Biochemist: How does a small protein grip a surface that mixes positive charges with exposed aromatic and aliphatic side chains? That is the problem posed by this site on a MarR family transcriptional regulator from Bacillales, and we have a 64-residue minibinder to start from.

Target: MGVDERNARGGFPRKEGERADRREAGEGGGWAIAEEVEWHLRHVSALLKQKGRELLQETPLTPPQFIALQWLKEAGNLTIGELSAKMYLANSTVTDLVDRLERGGYVRRVRASHDRRVVRVELLEAGRTIIDEVIRRRQAYLAGLLRRFSPEEAEQLRRLLARLHAEMLREFESGRPVHRDD

Starting binder: MSEESEENFETAVEPMYEEYVDGDGSVTEEEAEEVLDYLIQVKKDRPGLSPSEYFEAAEQWVDI

Structure prediction before any mutation:
Amino acid sequence: MGVDERNARGGFPRKEGERADRREAGEGGGWAIAEEVEWHLRHVSALLKQKGRELLQETPLTPPQFIALQWLKEAGNLTIGELSAKMYLANSTVTDLVDRLERGGYVRRVRASHDRRVVRVELLEAGRTIIDEVIRRRQAYLAGLLRRFSPEEAEQLRRLLARLHAEMLREFESGRPVHRDD
Amino acid sequence: MSEESEENFETAVEPMYEEYVDGDGSVTEEEAEEVLDYLIQVKKDRPGLSPSEYFEAAEQWVDI
């Protein structure tokens, strides 16, 4: 009887929607596993996000400053206007963020070679390093947790997560938003 | 004072709270106040955003 796993977790409330889902999908034992896997993936991901933000609090950066650095890392460089558009903030608000980031040594302003009226914000090595350090510390947190696993369990977890990730990527790449014809 | 902007803002805030605070807990109750403060700045800076654009701004914070 699989009740023990549910008791260890504290159980999820069930509703009429769940019975309807079983009827639509037909009778099958695999649905219960999928339900639990979905719940665990969602909540583990949520905890990792929360840990990342806890670690960010140990840096001099505010969340908006970190978001700005992430956009700059992705794009290489952006104008104030482009960064403002990505963040849904006014140019003046982003200018203040960039001023503080520049004083901290994380970014610099440079003029475009083809149009000196265009000023772009560039990510500096220190800015890339502080972003990467938050990621590294979250990975170190995971490493500490995985020490509570056997080496075989940790390797199995890695393999199974990697396989699920690859299957989902394959599905997303094949599921482009087009009308369905066959 | 845009009533449409306030309505769009509120339309985005409710599912953010339901999904991330009450749902998976990826945003704590304390952090919800910070996300809300951030979105209030977004509304002040960009009063014409759609609900989906407000929600996207929230996601940038959540996905840190």

Structural biologist: Every structure and outcome here is a computed prediction, untested by experiment. The binder's first helix and following loop lie by the target's Arg42 and Ala46. Its other two helices flank the target's Tyr88 loop, and its tail reaches Arg53 and a hydrophobic patch around Phe66.

Biochemist: What does D45E+A57L do?

Structural biologist: Computed binding goes down sharply, and no reliable pose emerges. The binder's Asp45 ordinarily hydrogen-bonds to the target's Thr93 and Ala90 backbone, while its Ala57 rests against the target's Tyr88. Longer side chains may fit neither spot, but the effects cannot be separated.

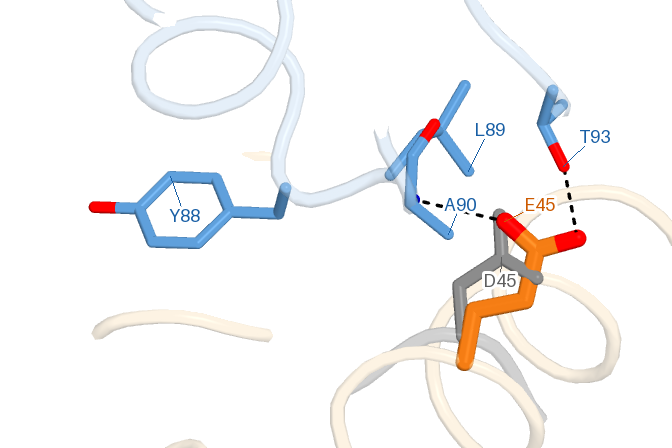
D45E beside the target's Tyr88, Leu89, Ala90 and Thr93, with the old side chain gray, the new one orange and target residues blue. Throughout, dashed lines are the polar contacts of just the one model drawn; some don't hold up in repeat predictions, and the text doesn't count them.

Biochemist: And E7R+Y54I?

Structural biologist: It scores above the start and becomes the working design. Neither position, in the first and third helices respectively, keeps a steady hold on the target before or after, so contacts don't explain the gain.

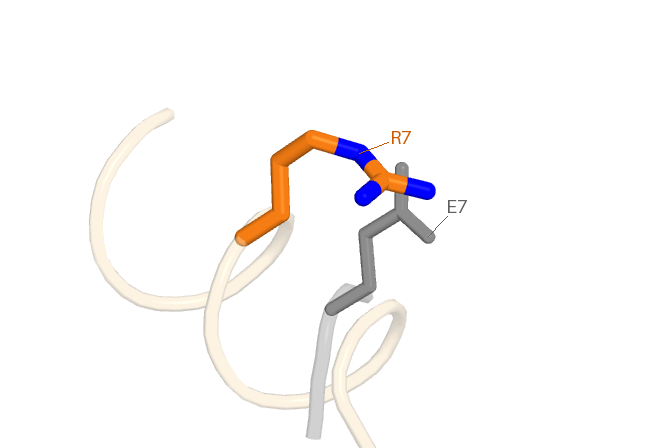
E7R, with no target residue near enough to draw.

Biochemist: What about D22E+V35I+D63N?

Structural biologist: Computed binding goes up, and all three carry forward. Binder position 22 gives up a glancing touch with the target's Phe12, and 35 stays clear of the interface. Asn63 replaces a salt bridge to the target's Lys49 with a hydrogen bond, while the binder's Trp61 trades the target's Arg53 for Pro64. A charge at 63 thus seems dispensable, though no single substitution can take the credit.

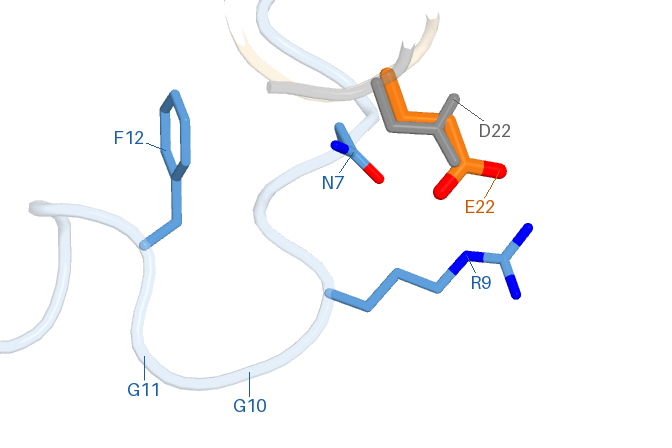
D22E near the target's Arg9, Gly11 and Phe12.

Biochemist: How does G25L+A57V+N63K fare?

Structural biologist: It falls far below the working design, and the pose shifts. In the binder's loop, Leu25 reaches the target's Arg42, His43 and Ala46, where glycine only brushed Gln50. Val57 still meets the target's Tyr88. But Lys63 loses the bond to the target's Lys49, plausibly through charge repulsion, and the binder's Asp45 loses its bond to the Ala90 backbone.

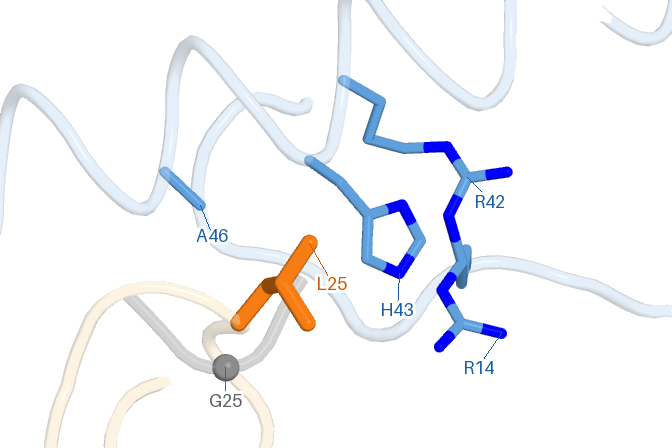
G25L with the target's Arg14, Arg42, His43 and Ala46.

Biochemist: And the mutant L49F+E53D+W61D?

Structural biologist: Computed binding drops steeply, leaving no trustworthy placement. In the working design, the binder's Leu49 and Glu53 border the target's Tyr88, and its Trp61 covers the target's Pro63 and Pro64. Aspartate is a poor substitute for an indole against proline rings, though the other substitutions may contribute.

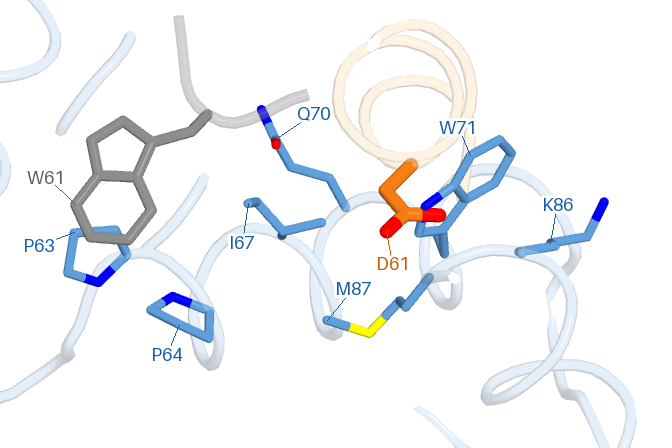
W61D laid onto the earlier pose, near the target's Pro63, Pro64, Ile67 and Trp71.

Biochemist: What happens with E22S+R46W?

Structural biologist: That scores below the working design. Ser22 stays off the target. Trp46, in the loop after the binder's second helix, keeps arginine's contacts with the target's Tyr88 and Leu89, adding Ala85 and a hydrogen bond to the Leu89 backbone. However, the binder's Ala57 leaves Tyr88, so the ring may disturb the fit nearby.

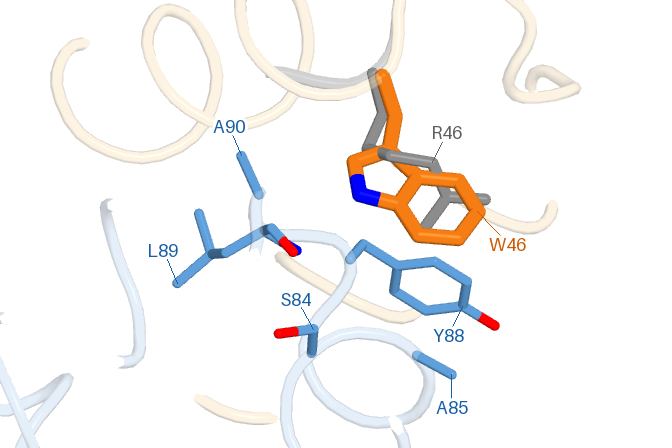
R46W beside the target's Ala85, Tyr88 and Leu89.

Biochemist: And E56V+Q60I?

Structural biologist: Computed binding goes down heavily, with no dependable pose. On the binder's third helix, Glu56 normally hydrogen-bonds to the target's Tyr88, and Gln60 to the Lys86 backbone while lying against Ile67 and Trp71. Valine and isoleucine side chains cannot make those bonds, and their branching suits a helix less well; either could matter.

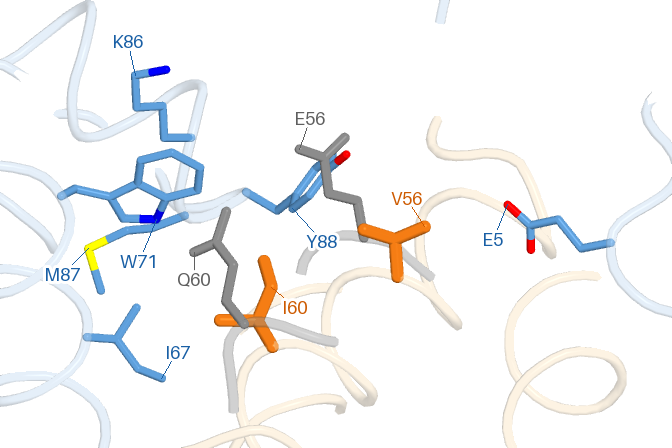
Q60I and E56V with the target's Ile67, Trp71, Lys86 and Tyr88.

Biochemist: Where does E31H+E53W land?

Structural biologist: Far below the working design. His31, in the binder's second helix, makes a hydrogen bond to the target's Arg53 where glutamate made a salt bridge. The binder's Trp53 still touches the target's Tyr88, but its Arg46 no longer does. Lost charge pairing and added bulk are both plausible causes.

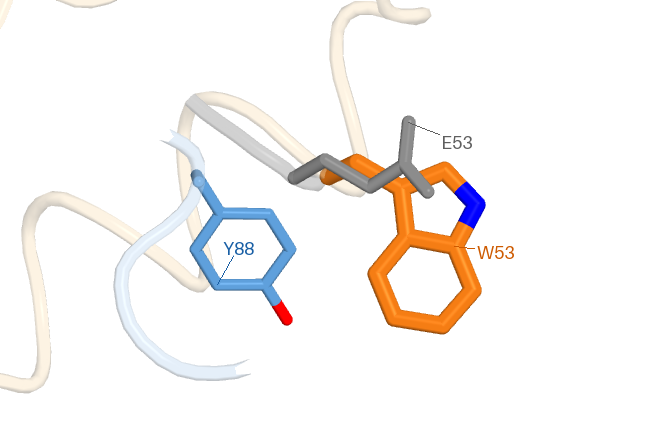
E53W next to the target's Tyr88.

Biochemist: What of E31F+R46Y?

Structural biologist: Computed binding goes down a long way. Phe31 lies against the target's Arg53 without the salt bridge. Tyr46 adds a hydrogen bond to the target's Ser84, but the binder's Glu53 leaves Tyr88 and its Gln60 leaves Trp71. Both mutants at 31 suggest that the acid matters, although neither isolates it.

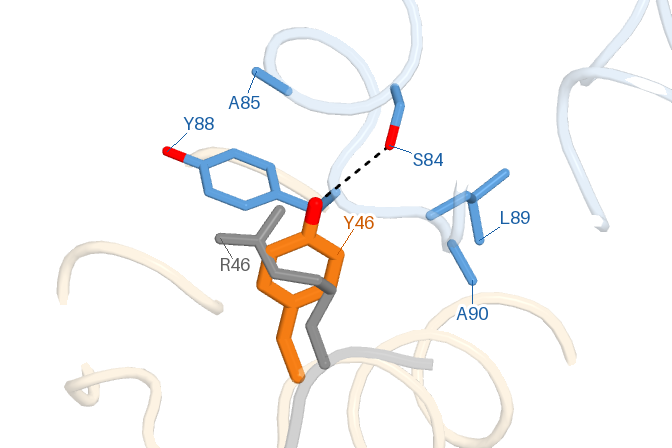
R46Y with the target's Ser84, Tyr88 and Leu89.

Biochemist: How about S26D+E53F+E56Q?

Structural biologist: It scores far below the working design. The binder's Asp26 gains a salt bridge to the target's Arg53, Phe53 keeps contact with the target's Tyr88, and Gln56 retains the hydrogen bond to that tyrosine. The binder's Asp24 does leave Ala46, and its Gln60 leaves Trp71, but the contacts hardly explain so large a fall.

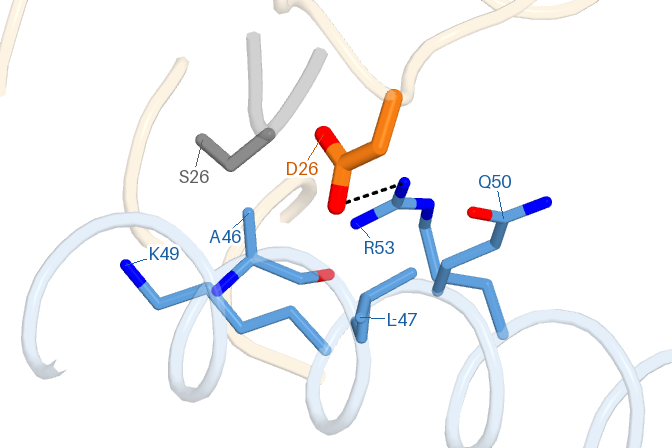
S26D near the target's Ala46, Lys49 and Arg53.

Biochemist: And R46I+N63L?

Structural biologist: There is a large drop in computed binding. Ile46 still meets the target's Tyr88 and Leu89, but Leu63 only grazes the target's Lys49 and cannot accept its hydrogen bond. The binder's Tyr38 also moves off Pro64, and its Gln60 off Trp71. Losing polarity at either substituted position may unsettle the fit.

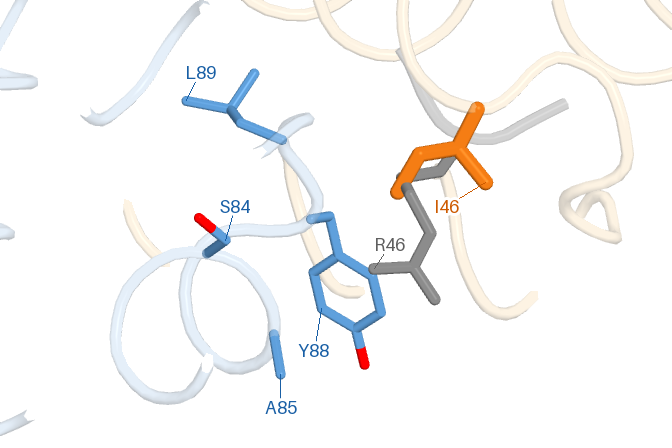
R46I beside the target's Ala85, Tyr88 and Leu89.

Biochemist: What does P15L+S52A give?

Structural biologist: Computed binding goes up, making this the working design. Neither position has a lasting target contact, before or after. Leucine and alanine favor helices more than proline and serine do, so the binder's first and third helices may be steadier, but that is an inference.

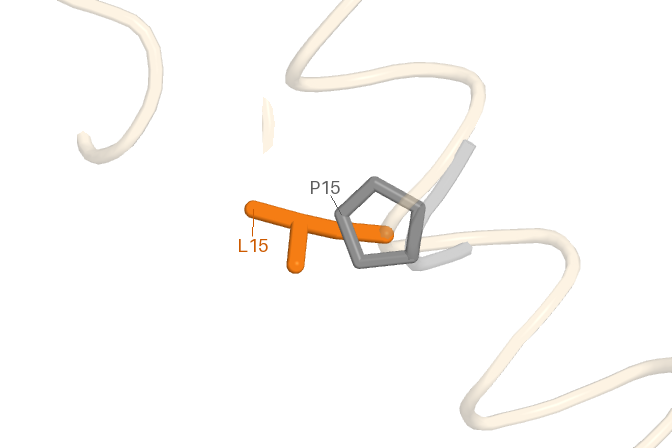
P15L, with no target residue within drawing range.

Biochemist: And G23E+D45Y?

Structural biologist: This mutant scores far below the working design. Glu23 only skims the target's Lys15, Arg42 and His43, much as glycine skimmed Arg42. Tyr45 keeps contact with the target's Ala90 but loses Leu89 and the hydrogen bonds to Ala90 and Thr93. As with glutamate earlier, aspartate's short reach may be what is missing.

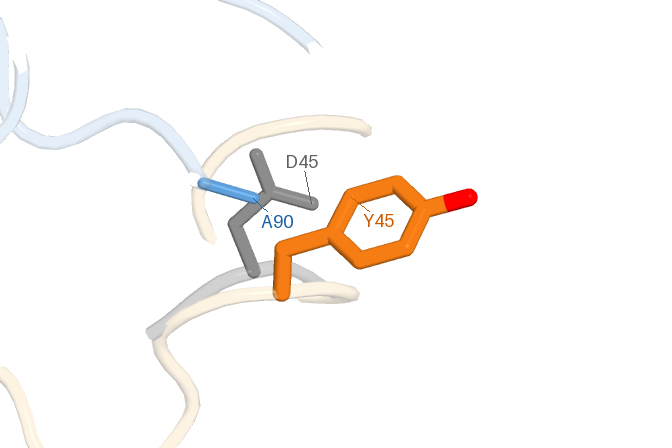
D45Y by the target's Ala90, with the old binder laid onto the new pose.

Biochemist: How does G23H+I64M compare?

Structural biologist: Computed binding goes down, although His23 gains a hydrogen bond to the target's Arg42. At the binder's tip, Met64 meets the same target residues as isoleucine, Arg53, Leu56, Pro63, Phe66 and Ile67, but the backbone bond to Arg138 disappears. Flexible methionine may seat less firmly, or 23 may prefer glycine.

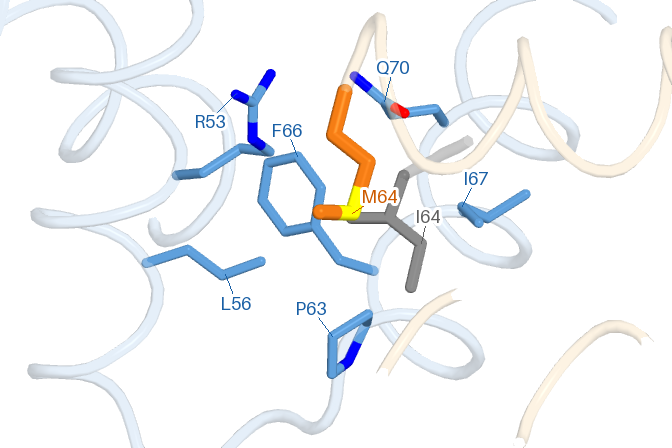
I64M among the target's Arg53, Leu56, Pro63, Phe66 and Ile67.

Biochemist: And S26T+Q60E?

Structural biologist: It scores below the working design. Thr26 keeps serine's contacts and adds the target's Lys49. Glu60 stays against the target's Ile67 and Trp71 but loses the hydrogen bonds to Trp71 and the Lys86 backbone. Like isoleucine, a carboxylate cannot donate to a backbone carbonyl, which may explain the decline.

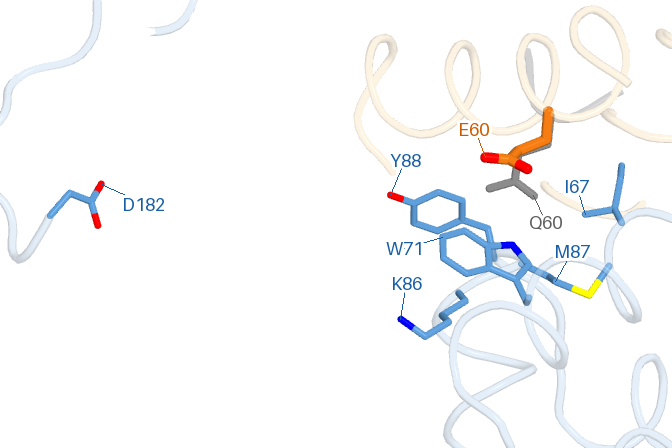
Q60E near the target's Ile67, Trp71 and Lys86.

Biochemist: Which design is best overall?

Structural biologist: The one carrying E7R+P15L+D22E+V35I+S52A+Y54I+D63N. It scores far above the start, with a confidently predicted interface.

Final binder: MSEESERNFETAVELMYEEYVEGDGSVTEEEAEEILDYLIQVKKDRPGLSPAEIFEAAEQWVNI

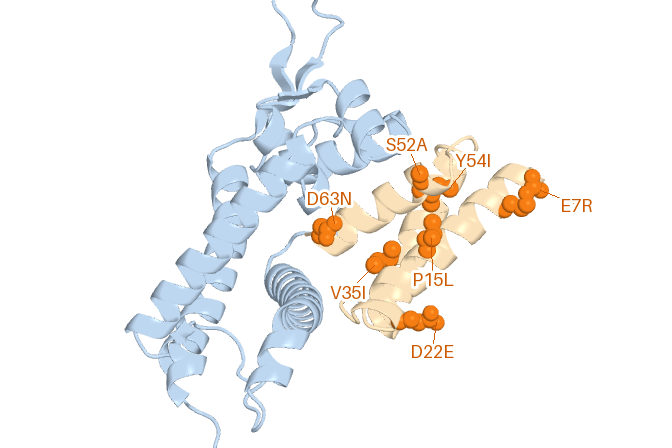
The final complex, target pale blue and binder pale orange, with side chains that differ from the start as orange spheres.

Biochemist: So what does this target want from a binder?

Structural biologist: The predictions favor short, acidic Asp45 at the target's Ala90 and Thr93, Glu31 paired with its Arg53, and an amide at 60 by its Trp71 and Lys86. They favor surrounding its Tyr88 with the binder's Arg46, Leu49, Glu53, Glu56 and small Ala57. Trp61 and Ile64 cover the hydrophobic patch, Asp24 and Ser26 lie against the target's Ala46, and polar Asn63 meets its Lys49.

They disfavor added bulk around the target's Tyr88 loop and the loss of these polar partners, even when new contacts appear. Of the retained substitutions, only D63N steadily touches the target, so the binder's own helices look the more promising place for changes. Because substitutions always come in groups, each individual preference remains an inference.